# Shaping a minibinder against a YVTN beta-propeller protein

The target is a YVTN family beta-propeller domain-containing protein from a Candidatus Rokubacteria bacterium, possibly just one domain of it.

Target sequence: MWVQTADANTNVVLDASDLAVLSTQPTGKQPVTNAWTRDRRYAVVTNGQDTFAQIFDARTFKEVKRLTIGQGGSNIGFSRDGKTAFIAVRGTNDVAVIDIEKLALASRIRAGTEPQGLIVR

Starting 65-residue minibinder: RPLLEINSTGDQVTFRARTPELRKRAYEFAERFGLKLIKIDPERHELTFAIPKSVRINLPGQKNQ

Here is the predicted structure of the unmutated complex.
Amino acid sequence: MWVQTADANTNVVLDASDLAVLSTQPTGKQPVTNAWTRDRRYAVVTNGQDTFAQIFDARTFKEVKRLTIGQGGSNIGFSRDGKTAFIAVRGTNDVAVIDIEKLALASRIRAGTEPQGLIVR
Amino acid sequence: RPLLEINSTGDQVTFRARTPELRKRAYEFAERFGLKLIKIDPERHELTFAIPKSVRINLPGQKNQ
């Protein structure tokens, strides 16, 4: 069980069976969304008052990647095959396209006035 | 032996805590993260808390919210 707090900018991992704290890790400023990759290998955290998203290994709880996506990452969606993540970025008014296999920013999709409508399926 | 059962809807979390020890841990969790108790169901051993907007809870095996 993973709990993000915007007051403390932390990611806390707990044992769901007894609520024992297993790990505490820093986030960027104002964590907004935590989403599991479809294969459950990773958790992706967006930081609404920072320029990066964080990728955590779901098994070890360690941050394995920090991707500069622009100011104000928000909603996260995934492609149907789970190989691509889409992150709405308010500061750049676009969508950052993440390659999940490479853990890398692959491209950007221009949004209208306000990035939204990411598909989470 | 008894395990805690947890369900979350994004706005609320329910703990089914069948022992006094598990209930205590649920209340400590709520205090740690600023959750407010909104319902007790003694028949089901359930405690339901409202989740503040500054807090996000993600359970393993649950669909992304």
């Amino acid at each position: 069980m993973w709990v993000q707090t915007a007051d403390a900018n932390t990611n806390v991992v707990l044992d769901a069976s007894d609520l024992a704290v297993l790990s505490t890790q820093p986030t960027g400023k104002q964590p907004v969304t935590n989403a599991w990759t479809r294969d459950r290998r990773y958790a992706v955290v967006t930081n609404g008052q920072d320029t990066f998203a964080q990728i955590f290994d779901a098994r070890t709880f360690k941050e394995v990647k920090r991707l500069t996506i622009g100011q104000g990452g928000s909603n996260i969606g995934f492609s149907r095959d789970g190989k691509t993540a889409f992150i709405a970025v308010r500061g750049t008014n676009d969508v950052a396209v993440i390659d999940i296999e490479k853990l890398a920013l692959a491209s950007r999709i221009r949004a209208g006035t306000e990035p939204q409508g990411l598909i989470v399926r | 032996r008894p395990l805690l059962e947890i369900n979350s809807t994004g706005d609320q979390v329910t703990f089914r805590a069948r022992t006094p020890e598990l209930r205590k841990r649920a209340y400590e969790f709520a205090e740690r993260f600023g959750l407010k108790l909104i319902k007790i169901d003694p028949e089901r051993h359930e405690l339901t808390f409202a989740i503040p907007k500054s807090v996000r809870i993600n359970l393993p095996g649950q669909k992304n919210q």

The site has two adjoining parts. Binder residues 54 to 58 pair, backbone to backbone, with the target's N-terminal segment, and the binder's tail continues past target Asn34 and Trp36. Alongside, the binder's first helix and neighboring strands cover a hydrophobic patch of target Met1, Val3, Val12, Leu14 and Leu19.

All structures and binding effects here are predicted by computer, and none is an experimental result. Each step mutates the template, the best design so far, and is compared with it.

## The helix and the paired strand

Step 1 combines Phe33Trp in the helix with Asn64Trp in the tail, and the variant is expected to be a much weaker binder. The new Trp33 keeps target Val3, Thr5 and Val12 but loses Leu14. Trp64 gives up asparagine's hydrogen bond to the target Trp36 backbone and moves to target Gln4, Thr33 and Asn34. Either bulky ring could be responsible, and the template stays.

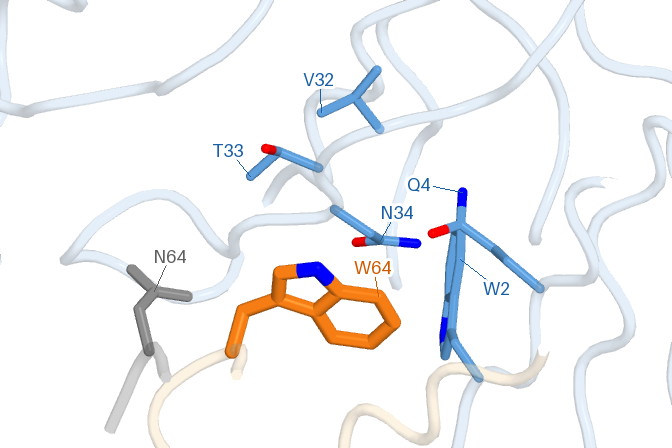
Asn64Trp near target Gln4, Thr33 and Asn34, with the old binder laid onto the new pose; close-ups show old side chains in gray, new ones in orange and target residues in blue. In every panel, a dashed line is a polar contact in that particular model; only those that persist from model to model count as bonds in the text.

Step 2 puts Arg56Lys and Asn58Phe in the paired strand, giving what is expected to be a stronger binder. Both positions keep their backbone pairing, and Lys56 adds a hydrogen bond to the target Val32 backbone. Phe58 trades asparagine's bond to the target Asn34 backbone for a broad contact with target Gln4, Thr33, Asn34 and Trp36. Burying this ring plausibly helps, though the two mutations are not separated. Both enter the template.

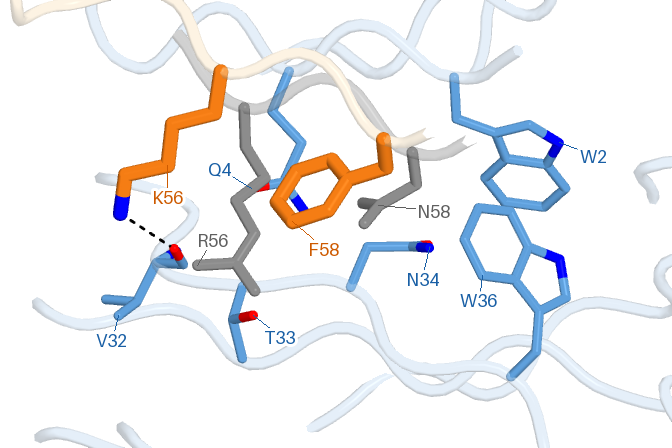
Asn58Phe and Arg56Lys beside target Gln4, Val32, Asn34 and Trp36.

Step 3 makes Leu22Lys, Phe29Leu and Phe58Tyr. A much weaker binder is expected, so none is kept. In the helix, Lys22 has no lasting contact and Leu29 no longer reaches target Val3 or Leu14. Tyr58 loses target Thr33, and binder Leu4 leaves target Ser17 and Leu19. With losses so widespread, the tyrosine hydroxyl cannot be singled out.

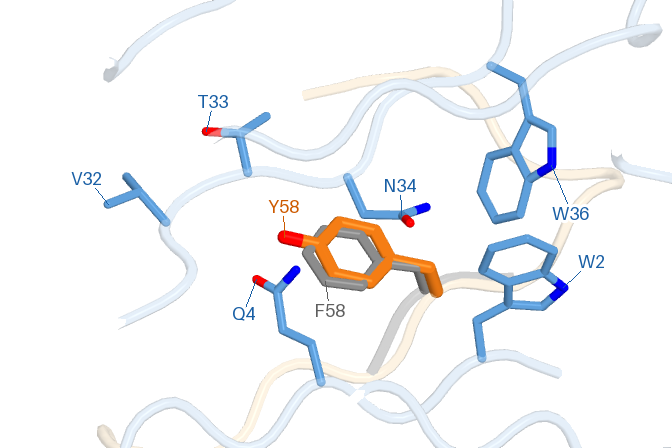
Phe58Tyr among target Gln4, Thr33, Asn34 and Trp36.

Step 4 rewrites the loop after the strand with Leu59Ser, Pro60Leu and Gly61Met, and is expected to yield a weaker binder. Leu59 lies against target Met1, which the small, polar serine only grazes. Leu60 keeps target Trp36 and adds Arg40, to which the Met61 backbone also hydrogen-bonds. These gains apparently do not offset the lost hydrophobic cover or altered loop geometry. The template is retained.

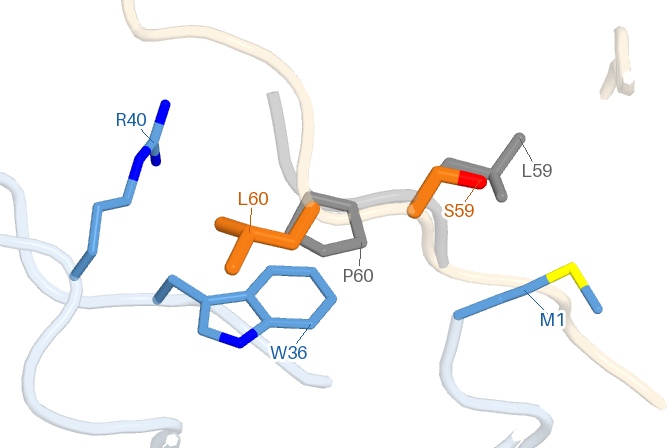
Pro60Leu and Leu59Ser with target Met1, Trp36 and Arg40.

In step 5, Phe33Trp is paired with Leu59Tyr; the product is expected to be a far weaker binder and is dropped. Trp33 again loses target Leu14, while picking up Thr5. Tyr59 still meets target Met1, but nearby binder Ile57 loses target Val3. The resemblance to step 1 suggests that tryptophan fits poorly at 33, though neither step tests it alone.

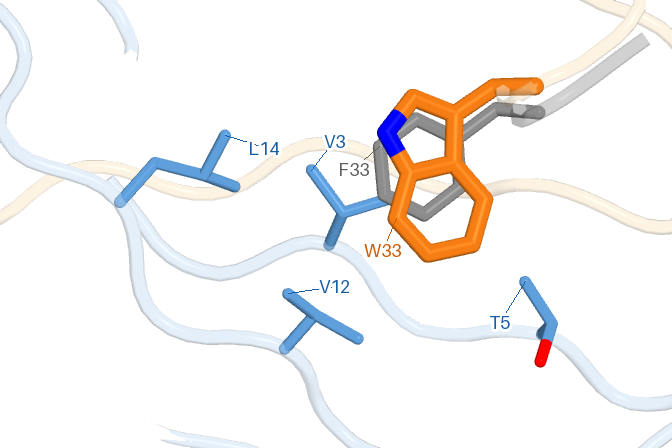
Phe33Trp facing target Val3, Thr5, Val12 and Leu14.

Step 6 makes only Phe58Asp, which is expected to produce a much weaker binder. Aspartate preserves the backbone pairing with target Trp2 and hydrogen-bonds to target Trp36, but the ring's contacts with target Gln4 through to Asn34 and Trp36 are gone. This isolates the importance of position 58: a hydrogen bond seems a poor substitute for nonpolar surface, especially from a charged group that is costly to strip of water. Phe58 stays.

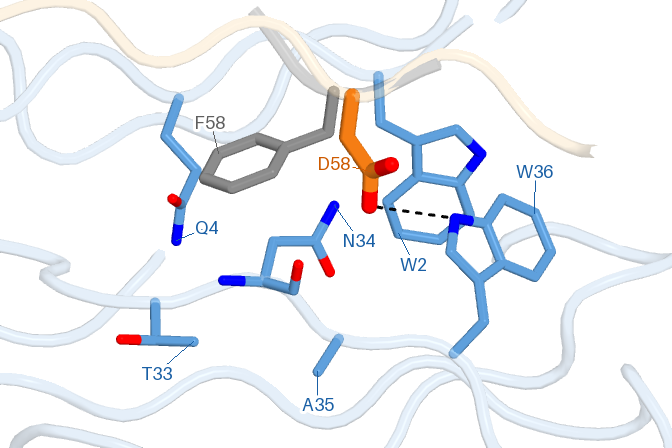
Phe58Asp near target Trp2, Gln4, Asn34 and Trp36.

## The rim and the hydrophobic patch

Step 7, Ser54Asn, is expected to leave binding about the same. Like serine, asparagine pairs through its backbone with target Ala6 and hydrogen-bonds to target Asp7. Either small polar residue appears to serve, and the template keeps serine.

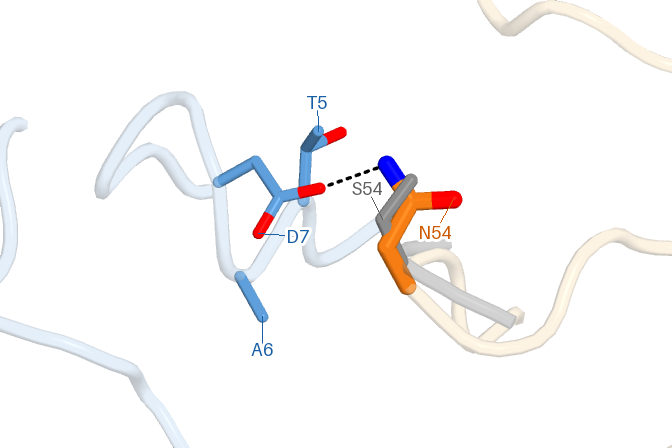
Ser54Asn beside target Thr5, Ala6 and Asp7.

With Asp11Thr, step 8 gives a design expected to be a stronger binder, and it becomes the template. Neither residue at this loop position makes sustained contact with the target. Far along the chain, binder Asn64 regains its contact with target Ala35 and its bond to the Trp36 backbone. An effect on the binder's shape or charge is possible, but the contacts offer no direct explanation.

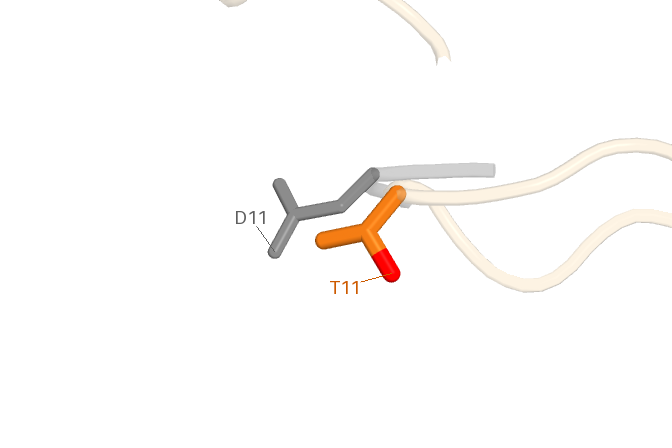
Asp11Thr, with no target residue close enough to be drawn.

Step 9 introduces Asn7Val, Gln12Glu and Phe29Val. Together they are expected to make a stronger binder, and all are carried forward. Positions 7 and 12 lie on binder strands away from the target. Val29 keeps target Leu14 and Leu19 but releases Val3 and Met1, and binder Phe15 now reaches that methionine. Binder Phe33 loses target Leu14, and the binder's N-terminus loosens from target Ser17. The contacts alone do not account for the gain, which might reflect repacking or valine's preference for a strand at position 7.

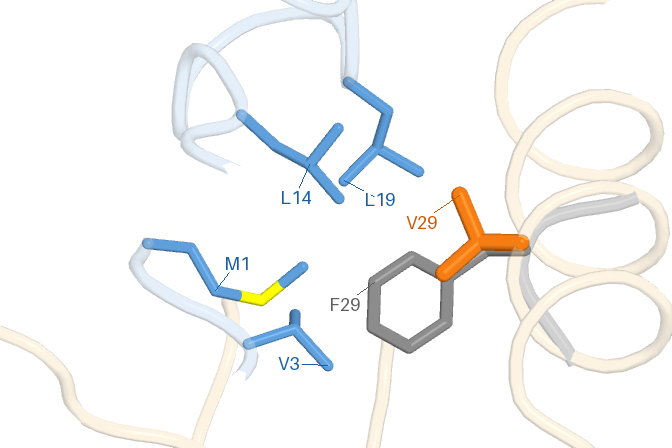
Phe29Val facing target Met1, Val3, Leu14 and Leu19.

Step 10 alters the helix with Leu22Gln and Val29Ala, and a weaker binder is expected. Leu22 now rests against target Asp18, a contact glutamine does not maintain. Alanine loses target Leu14 and scarcely reaches Leu19. Although binder Phe33 recovers target Leu14, the helix probably offers too little nonpolar surface. Neither mutation is kept.

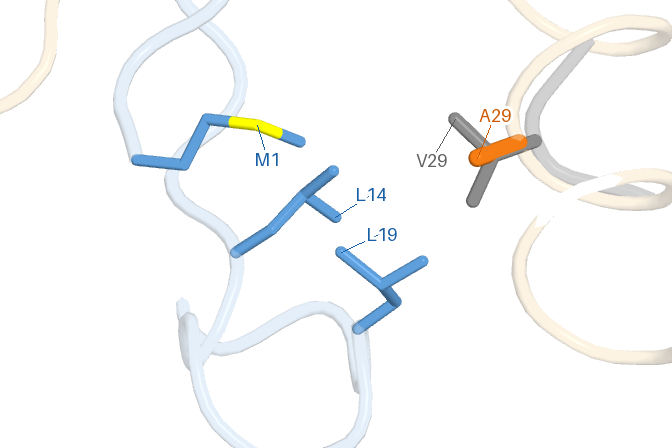
Val29Ala opposite target Met1, Leu14 and Leu19.

Step 11 combines Val29Thr, Ile57Val and Leu59Ala. This design, too, is expected to be a weaker binder and is set aside. Threonine resembles valine in shape but carries a hydroxyl, and it only skims the hydrophobic patch. Val57 retains target Met1 and Val3, whereas Ala59 all but loses Met1, and binder Pro60 leaves target Trp36. As in step 4, shortening residue 59 accompanies a decline, without being proved its cause.

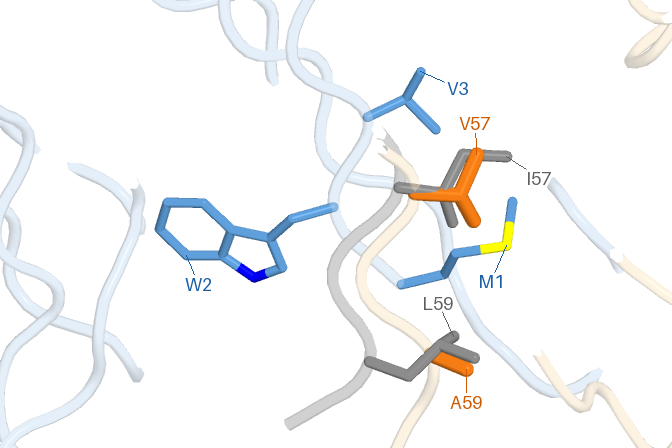
Ile57Val and Leu59Ala beside target Met1, Trp2 and Val3.

Step 12 tries Ser54Asn on the current template, with no appreciable change in expected binding. Serine here lacks the hydrogen bond to target Asp7, and asparagine restores it. The bond may be worth little because water competes for the same groups. Serine remains.

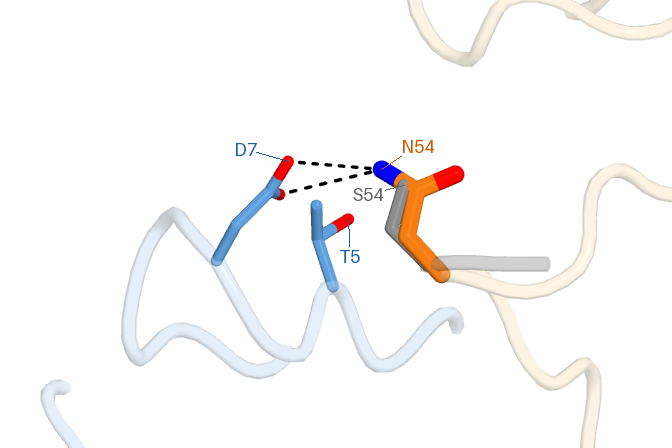
Ser54Asn next to target Thr5 and Asp7.

## The binder's N-terminus and helix face

Step 13, Arg1Leu, is expected to bind about as well as the template and is not adopted. Neither side chain settles against the target, which probably explains why exchanging a charge for a hydrophobic group matters so little.

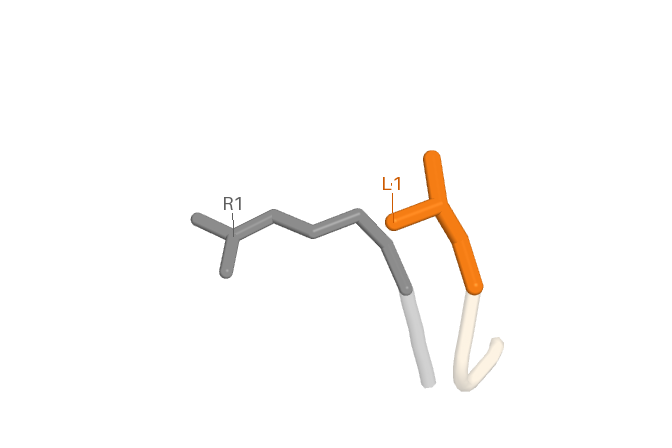
Arg1Leu, with no target residue within drawing range.

Step 14 makes Leu4Met, Arg25Lys and Ala26Gly, and predicted binding holds roughly level. Met4 covers target Ser17 and Leu19 as leucine does. Lys25 still lies along target Leu19, though without arginine's hydrogen bond to the target Asp18 backbone, and position 26 hardly meets the target in either form. Binder Phe15 also loses target Leu19. The set appears tolerated, but the template stands.

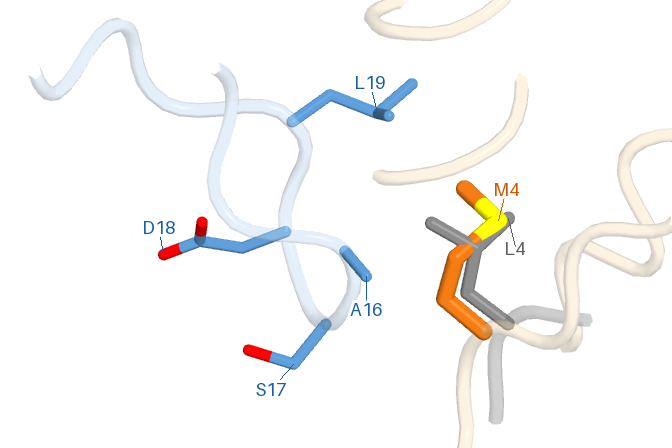
Leu4Met near target Ala16, Ser17, Asp18 and Leu19.

Step 15 brings together Leu22Val, Phe33Glu and Lys56Gln, for what is expected to be a much weaker binder. Val22 and Gln56 preserve the contacts of the residues they replace. Glu33 gains a hydrogen bond to target Thr5 but loses Val12 and sets a charge against Val3. That mismatch is the likeliest cause, although it is not isolated. All three are discarded.

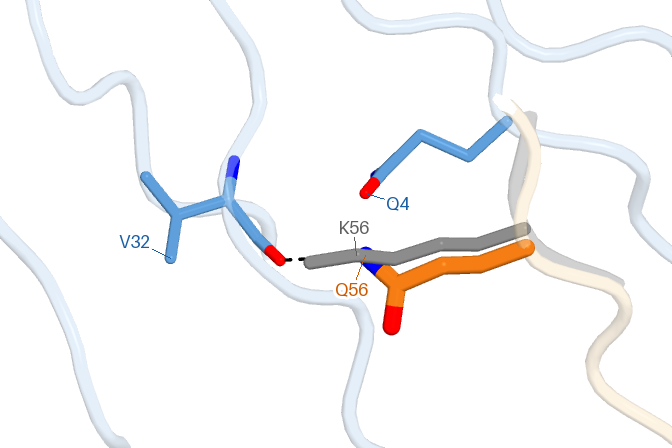
Lys56Gln beside target Gln4 and Val32.

In step 16, Leu4Phe and Arg25Leu are expected to give a far weaker binder, and neither is retained. Phe4 still meets target Ser17 and Leu19. Leu25 cannot hydrogen-bond to the target Asp18 backbone and only brushes Leu19, while binder Leu22 loses target Asp18. Since the Lys25 variant also lacks that bond, loss of reach or positive charge at 25, or crowding by Phe4, is a better explanation.

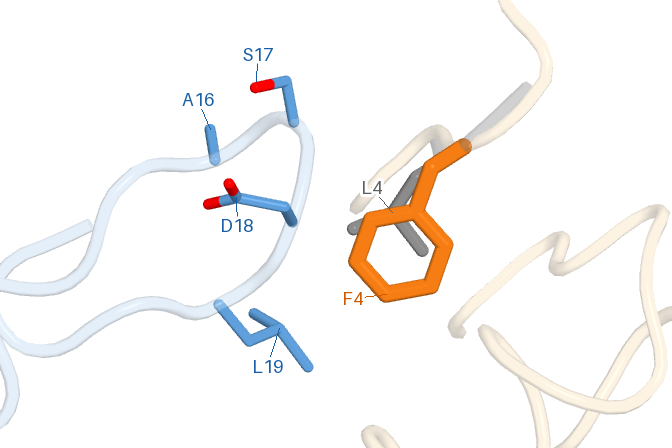
Leu4Phe near target Ser17, Asp18 and Leu19.

## Position 58 and the hydrophobic patch

Step 17 makes Phe33Leu and Phe58Leu. The result is expected to be a weaker binder, so the template is unchanged. Leu33 holds target Val3 but not Val12. Leu58 shifts from target Gln4 and Thr33 toward Ala35, and binder Lys56 loses its bond to target Val32. Despite new backbone bonds from the binder's tail to target Trp36 and Arg40, hydrophobicity alone seems not to replace the reach of both rings.

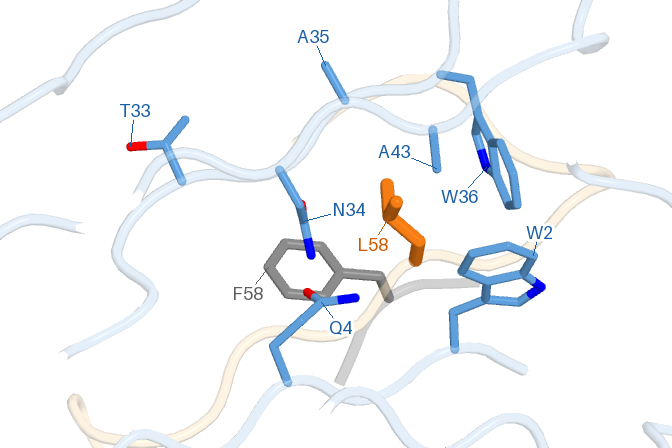
Phe58Leu among target Gln4, Thr33, Asn34, Ala35 and Trp36.

Step 18 joins Leu4Gln and Arg32Gln to Phe58Leu; a much weaker binder is expected, and it is not kept. Leu58 shifts as before, and Lys56 again loses its bond. Binder Gln4 no longer holds target Ser17 and Leu19, and binder Gln32 lacks arginine's contact with target Val12. The steeper drop than in step 17 suggests that uncovering the patch's edges adds to the cost.

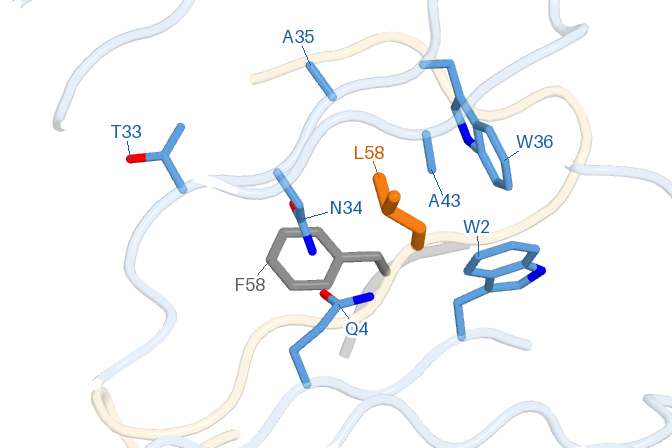
Phe58Leu with target Trp2, Asn34, Ala35 and Trp36.

## What the target asks of a binder

The best design comes from step 9 and carries Asn7Val, Asp11Thr, Gln12Glu, Phe29Val, Arg56Lys and Asn58Phe. It is expected to be a much stronger binder than the starting design, and its interface is predicted with confidence.

Final sequence: RPLLEIVSTGTEVTFRARTPELRKRAYEVAERFGLKLIKIDPERHELTFAIPKSVKIFLPGQKNQ

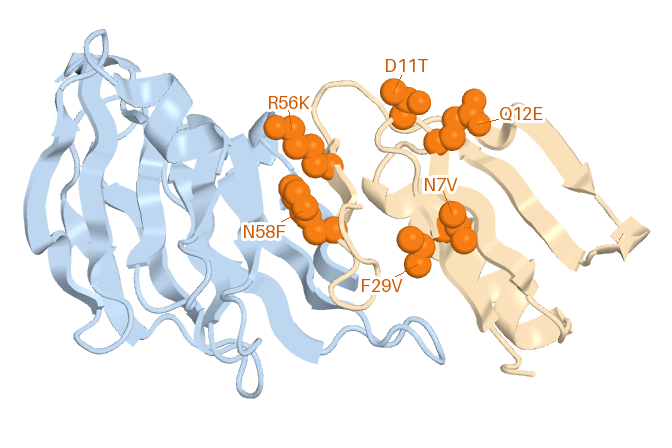
The final complex, with the target in pale blue, the binder in pale orange and side chains that differ from the start as orange spheres.

The predictions favor a binder strand paired with target Trp2, Gln4 and Ala6, presenting phenylalanine at 58 to the surface between target Gln4 and Trp36. Binder position 54 accepts serine or asparagine, and Lys56 reaches the target Val32 backbone.

Over the hydrophobic patch, they favor nonpolar binder residues of suitable size: Phe33 against target Val3 and Val12, Val29 against Leu14 and Leu19, and Ile57 and Leu59 around Met1. At the target's Ser17 to Leu19 loop, they favor leucine or methionine at binder position 4, Leu22, and a long basic residue at 25. Most of these preferences come from combined mutations and remain tentative. Positions outside the interface also count, as binder Thr11 shows.

The clearest thing to avoid is aspartate at binder position 58. The predictions also lean against tryptophan or a charge at 33, alanine or threonine at 29, a short side chain at 59, and giving up nonpolar contact to gain a hydrogen bond.